A binder for this site on a primase-like DNA-binding domain-containing protein from Listeria faces a mixed surface. Hydrophobic side chains that favor burial lie among acidic and basic ones that are costly to shield from water without a partner.

Target sequence: GLGMPKAVEKASSEYKSEMDVITAFIEDCCDVGEKQEVDVKVLYETYREWAKDNGQYLMSNTKFGKELGLKFEKKKTNSRRKYIGVALNKEYFKINMNF

The starting design is a helical minibinder of 78 residues: DSEYLKYMIPILLNRYKRNGMMADAAESVEKILSGESEEMQKKVYAEVADILGLKTSPEKAKEALKKYLAKLAAKQAQ

Predicted starting complex, target first:
Amino acid sequence: GLGMPKAVEKASSEYKSEMDVITAFIEDCCDVGEKQEVDVKVLYETYREWAKDNGQYLMSNTKFGKELGLKFEKKKTNSRRKYIGVALNKEYFKINMNF
Amino acid sequence: DSEYLKYMIPILLNRYKRNGMMADAAESVEKILSGESEEMQKKVYAEVADILGLKTSPEKAKEALKKYLAKLAAKQAQ
């Protein structure tokens, strides 16, 4: 509309699309719960593979980390960073190749 | 800590599957784990087999995984 620069409209649309992708990833691949945790790198790499497999928008590591950090606290233990409150669903990694 | 490796290996395998690289998968997993102690390697193979849903004992997990990856490689080549 009048008075809204193209850059603002594009940024708003991209943010909304990125949030939709994150919601879909969590719904498809993750369990949410107070006792759940997952390695930061493991989660991002899982997201990347899921996004490629499903034709979803691919965020950079930095952007994904920023967006996920708004939803889940990060904690460092033993030189590894983990998200708290989210973990990978146990069924996501099963490979079904009709065997 | 086996927790990291037990997830990173299935992630790598999914990437290999998507990119048509399953023929190289078993060797790549072995190379990744070769820097770990024998005890850690056995543990990680067992955990990876469990994550992938393979019915195997911990002692036979490496062979079960190799057979599984060979089957996927053969199917991919068809």

All structures and outcomes here are predictions from a structural model, plausible but untested by experiment. Each design makes substitutions in the running best and is compared with it.

## Design 1

Binder I51, in helix 3, rests against target F93. What follows from changing I to A at position 51?

Result: The design ranks worse. A51 only grazes target K90, F93 and K94, so a methyl group is probably too small to cover the aromatic ring.

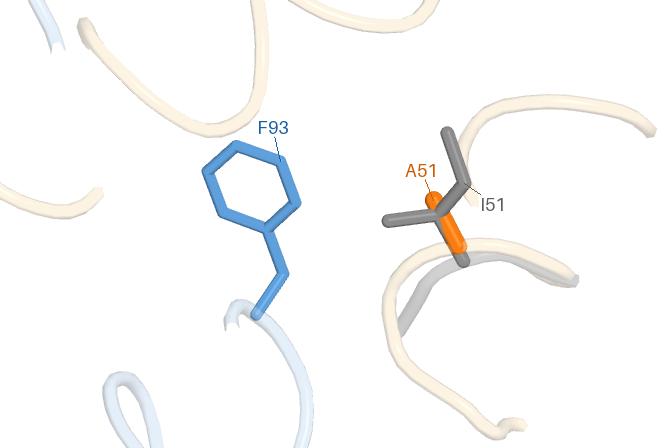
I to A at position 51 beside F93, with the old side chain gray, the new one orange and target residues blue. Only one of the repeated predictions is pictured each time, with dashes for its possible hydrogen bonds; a bond that most other predictions lack is treated as absent in the text.

## Design 2

Binder L52, in helix 3, just brushes target F93 and K94. What does L to K at position 52 do?

Result: Predicted affinity falls sharply, and the model cannot place the binder reliably. Such light contacts do not explain this, though a charge may be unwelcome near the hydrophobic patch.

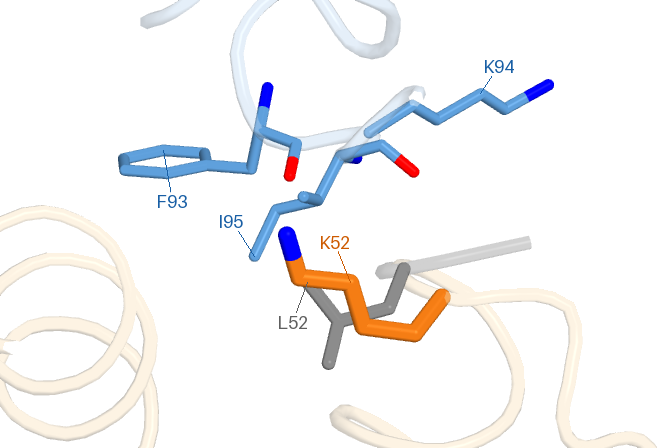
L to K at position 52, overlaid on the earlier pose, with target F93, K94 and I95.

## Design 3

In helix 4, binder L72 touches target M97 and F99. How does L to I at position 72 fare?

Result: It ranks about the same. I72 keeps F99 while binder L52 picks up M97, perhaps offsetting the lost contact.

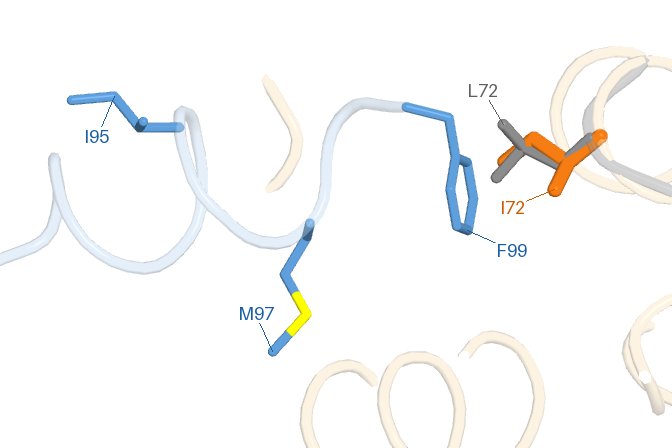
L to I at position 72, with target I95, M97 and F99.

## Design 4

Binder Y4, in helix 1, meets target D39, K41, V42 and R80, and hydrogen-bonds to K41. Binder Y68, in helix 4, has no lasting contact. What comes of Y to M at position 4 with Y to L at position 68?

Result: Predicted affinity is essentially unchanged. M4 retains only D39 and K41, suggesting that neither tyrosine is essential, unless the effects cancel.

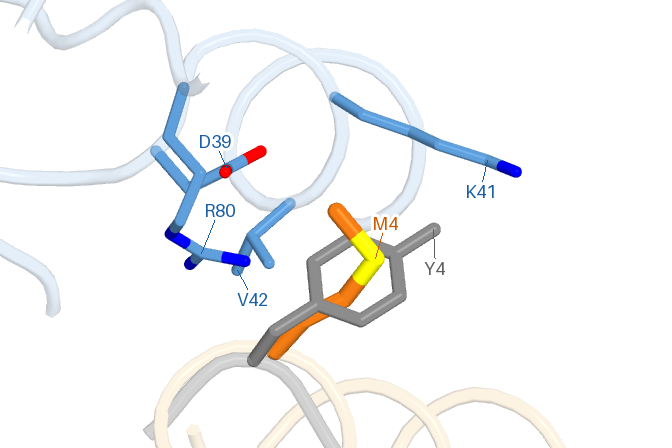
Y to M at position 4, with target D39, K41, V42 and R80.

## Design 5

Binder L72 still contacts target M97 and F99. What about L to W at position 72?

Result: The predicted effect is neutral. W72 hydrogen-bonds to the M97 backbone and lies against target N98 and F99. The target's tail may be too flexible to reward extra contact.

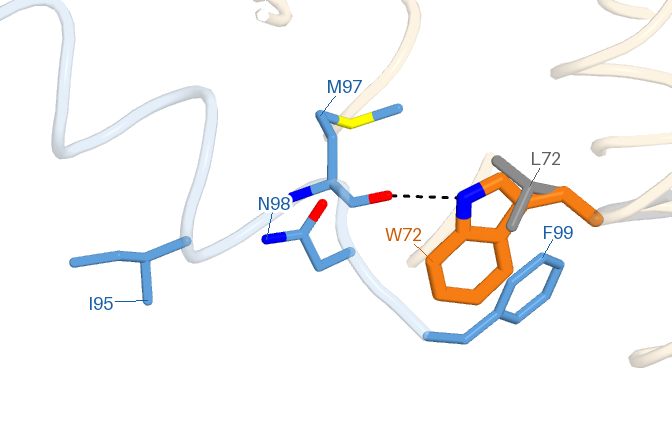
L to W at position 72, with target I95, M97, N98 and F99.

## Design 6

Neither binder N19 (helix 1) nor I32 (helix 2) steadily touches the target. What happens with N to E at position 19 and I to M at position 32?

Result: The design ranks better and becomes the running best. Neither new residue makes steady contact. Binder R15 loses its salt bridges to target E45 and E49, along with its proximity to the like-charged target R48. These contacts do not explain the gain, and neither substitution can be credited alone.

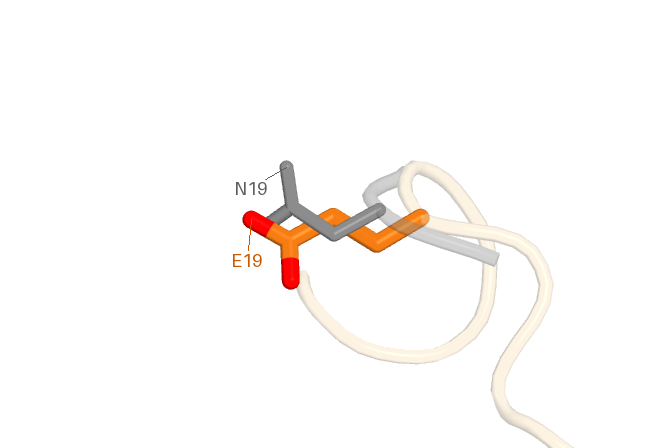
N to E at position 19, with no target residue near enough to draw.

## Design 7

Binder R18, in helix 1, forms salt bridges with target E49 and D53 while lying against the like-charged target K52. What is the effect of R to Y at position 18?

Result: The predicted effect is strongly negative. Y18 scarcely reaches D53, and a neutral ring presumably cannot replace the charge pairing, even though binder R15 regains its bridge to E49.

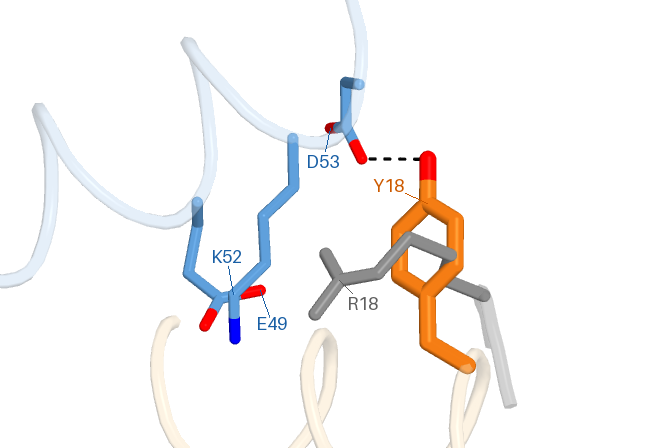
R to Y at position 18, with target E49, K52 and D53.

## Design 8

Binder Y7, in helix 1, nestles against target V42, L88 and F93. Where does Y to M at position 7 lead?

Result: Predicted affinity falls. M7 keeps V42 and F93 but loses L88, so the broad ring likely fills this hydrophobic surface better.

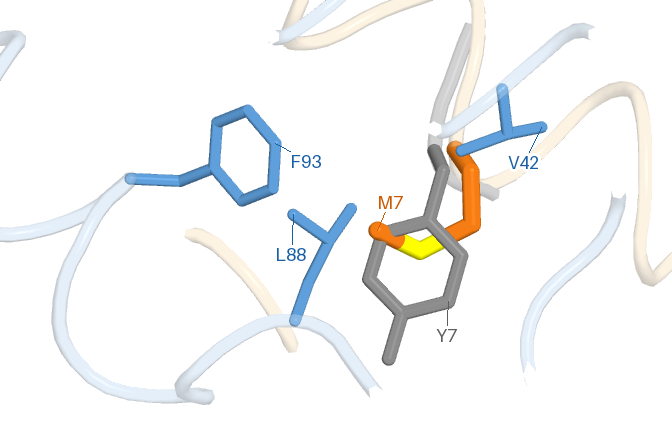
Y to M at position 7, with target V42, L88 and F93.

## Design 9

In helix 1, binder I11 contacts target V42, E45, T46 and F93, and binder N14 hydrogen-bonds to target D53 and N96. What results from I to P at position 11 with N to L at position 14?

Result: The design ranks far worse. P11 keeps only E45 and F93, while L14 meets target E49, Y92, F93, N96 and M97. Binder Y4 and Y7 also lose contacts. Proline may distort the helix, but this pair cannot separate the effects.

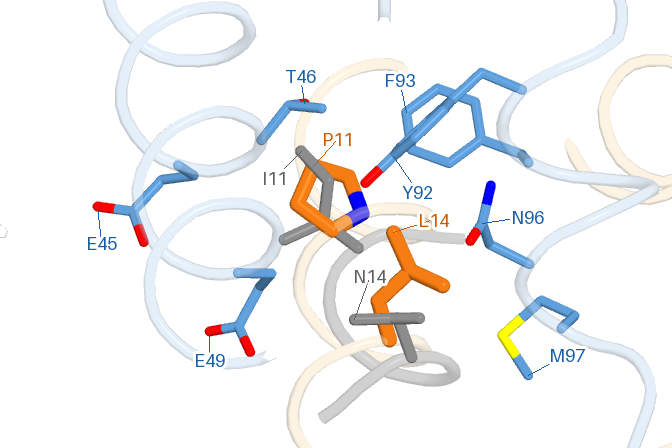
I to P at position 11 and N to L at position 14, with target residues including E45, T46, F93 and M97.

## Design 10

Binder Y4 lies against target D39, K41, V42 and R80. How does Y to F at position 4 compare?

Result: The ranking hardly moves. F4 keeps the same partners, so the hydroxyl appears dispensable.

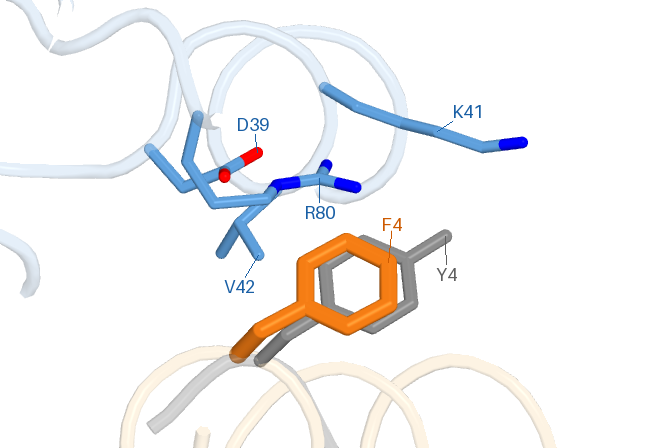
Y to F at position 4, with target D39, K41, V42 and R80.

## Design 11

Binder N14 hydrogen-bonds to target D53 and N96. What does N to L at position 14 do alone?

Result: Predicted affinity rises, and this becomes the running best. L14 settles against target F93, N96 and M97, where hydrophobic burial probably outweighs the lost hydrogen bonds. This also implicates the proline in design 9.

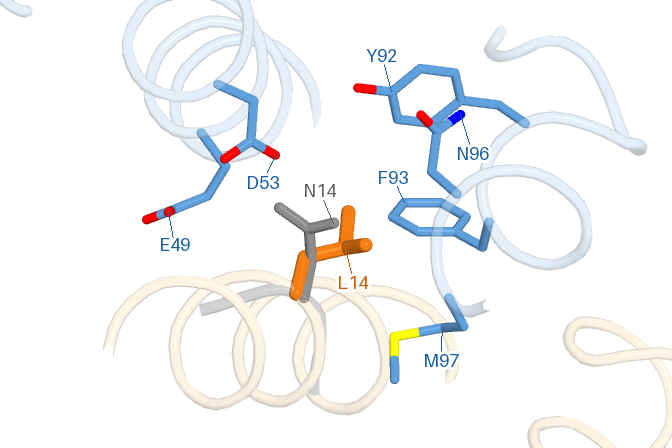
N to L at position 14, with target residues including D53, F93, N96 and M97.

## Design 12

Binder M8, in helix 1, touches target V42 and E45, and binder R18 pairs with target E49 and D53. What follows from M to L at position 8 with R to D at position 18?

Result: The predicted effect is large and negative. L8 has no lasting contact, and D18 sits near the like-charged E49 and D53. Repulsion is a likely cause, though position 8 may contribute.

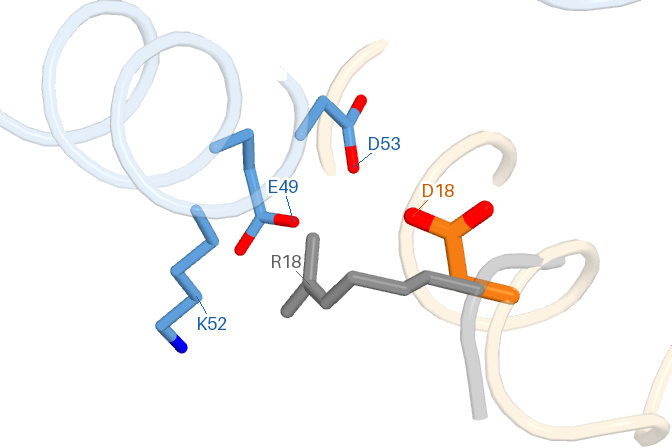
R to D at position 18, with target E49, K52 and D53.

## Design 13

Binder R18 still bridges target E49 and D53. How does R to M at position 18 turn out?

Result: It ranks worse. M18 touches both acids but cannot form salt bridges. With designs 7 and 12, this suggests that the positive charge matters.

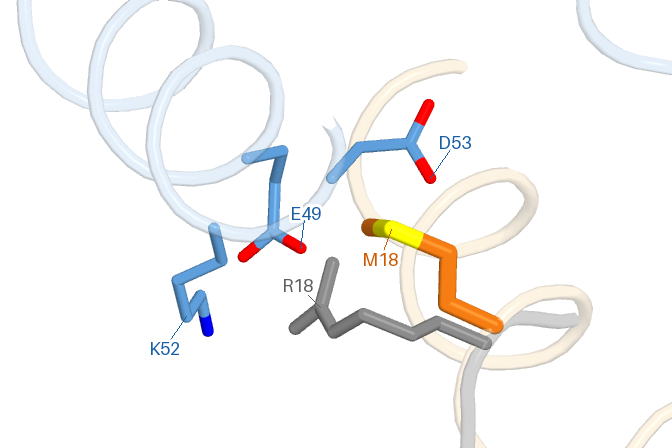
R to M at position 18, with target E49, K52 and D53.

## Design 14

Binder Q76, in helix 4, leans on target F99. What comes of Q to E at position 76?

Result: Predicted affinity stays about level. E76 only grazes F99, so this peripheral contact probably contributes little.

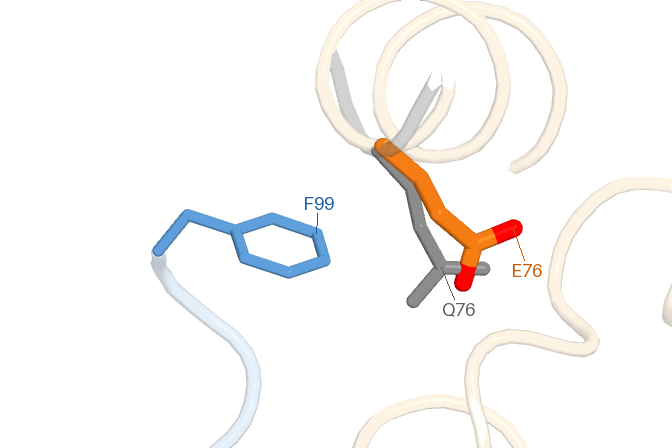
Q to E at position 76, with target F99.

## Design 15

Binder L13, in helix 1, contacts target M97. What happens with L to Q at position 13?

Result: The design ranks far worse, and no dependable binding arrangement emerges. A polar amide may disrupt hydrophobic packing against M97 or within the binder itself.

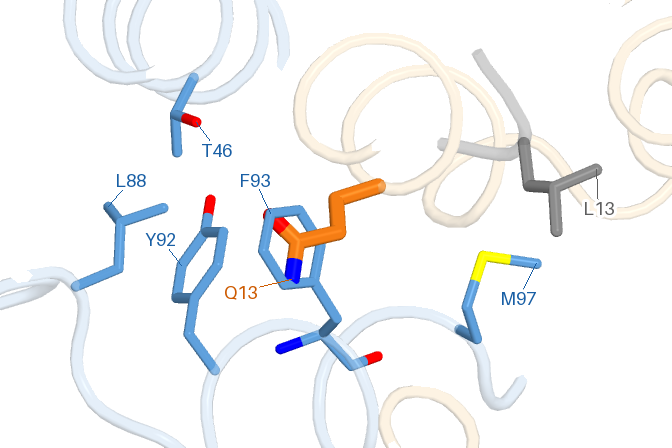
L to Q at position 13, overlaid on the earlier pose, with target residues including Y92, F93 and M97.

## Design 16

Binder P10, in helix 1, sits against target F93. What does P to M at position 10 bring?

Result: The predicted effect is positive, giving a new running best. M10 keeps F93, and binder Y7 and I51 now reach target K90, although some other contacts lapse. Methionine may fit the ring better or make the helix more regular.

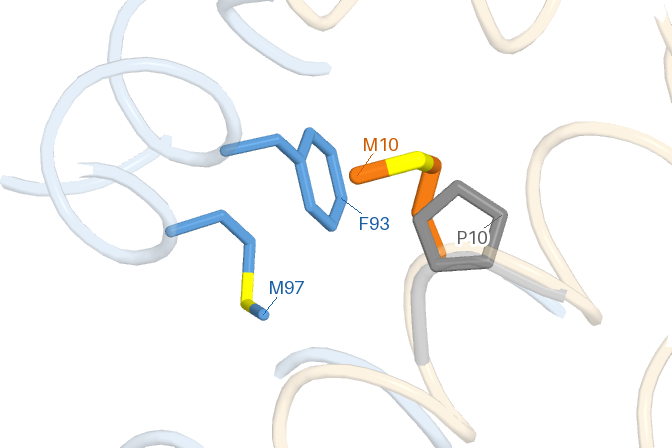
P to M at position 10, with target F93 and M97.

## Design 17

Binder L72 now touches only target F99. How does L to Y at position 72 fare?

Result: It ranks about the same. Y72 adds target M97, while binder K17 loses F99 and binder K75 loses its hydrogen bond to that residue's backbone. As with isoleucine and tryptophan, the position seems tolerant.

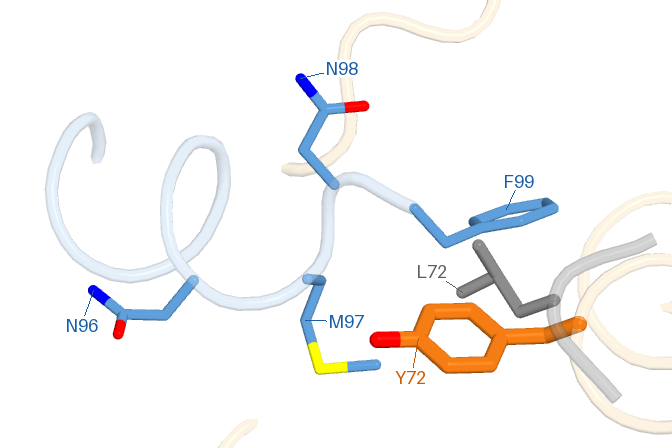
L to Y at position 72, with target N96, M97, N98 and F99.

## Design 18

Binder I11 contacts target V42, E45 and T46, and binder M22, in helix 2, touches target M97. What is the effect of I to M at position 11 with M to N at position 22?

Result: Predicted affinity falls steeply. M11 trades V42 for target F93, and N22 makes no steady contact. Either loss of hydrophobic contact could be responsible.

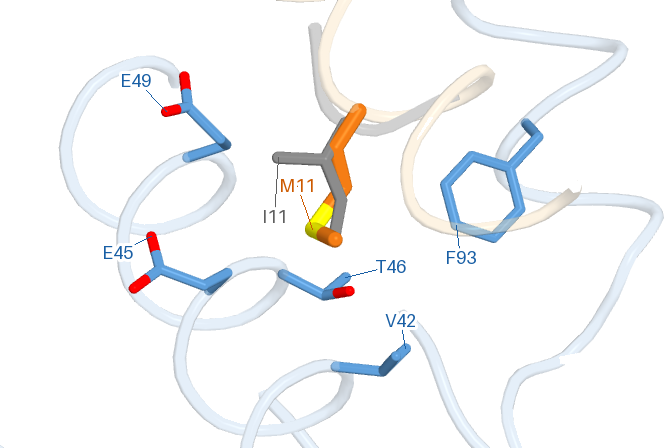
I to M at position 11, with target V42, E45, T46, E49 and F93.

## What this target wants

Design 16 is the best overall and ranks far better than the start, with a confidently predicted interface. It carries P to M at position 10, N to L at position 14, N to E at position 19 and I to M at position 32.

Final sequence: DSEYLKYMIMILLLRYKREGMMADAAESVEKMLSGESEEMQKKVYAEVADILGLKTSPEKAKEALKKYLAKLAAKQAQ

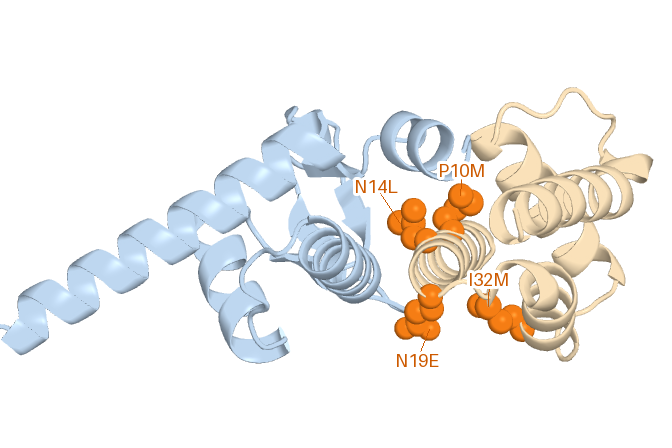
The final complex, with the target pale blue, the binder pale orange and side chains that differ from the start as orange spheres.

The predictions favor an interface carried mainly by binder helix 1, with hydrophobic side chains covering target V42, L88, F93 and M97. That means a broad ring at binder position 7, methionine at 10 and leucine at 13 and 14, supported by isoleucine at 51 and leucine at 52. Binder I11 and M22 are worth keeping, although they were changed only in pairs. Beside this patch, the predictions favor arginine at binder position 18, facing target E49 and D53.

Binder positions 4, 72 and 76 tolerate the substitutions tried, and extra contact with the target's tail brings no clear predicted gain. The changes to avoid are proline at binder positions 10 or 11, a small side chain at 51, polar or charged residues at 13 or 52, and loss of the positive charge at 18.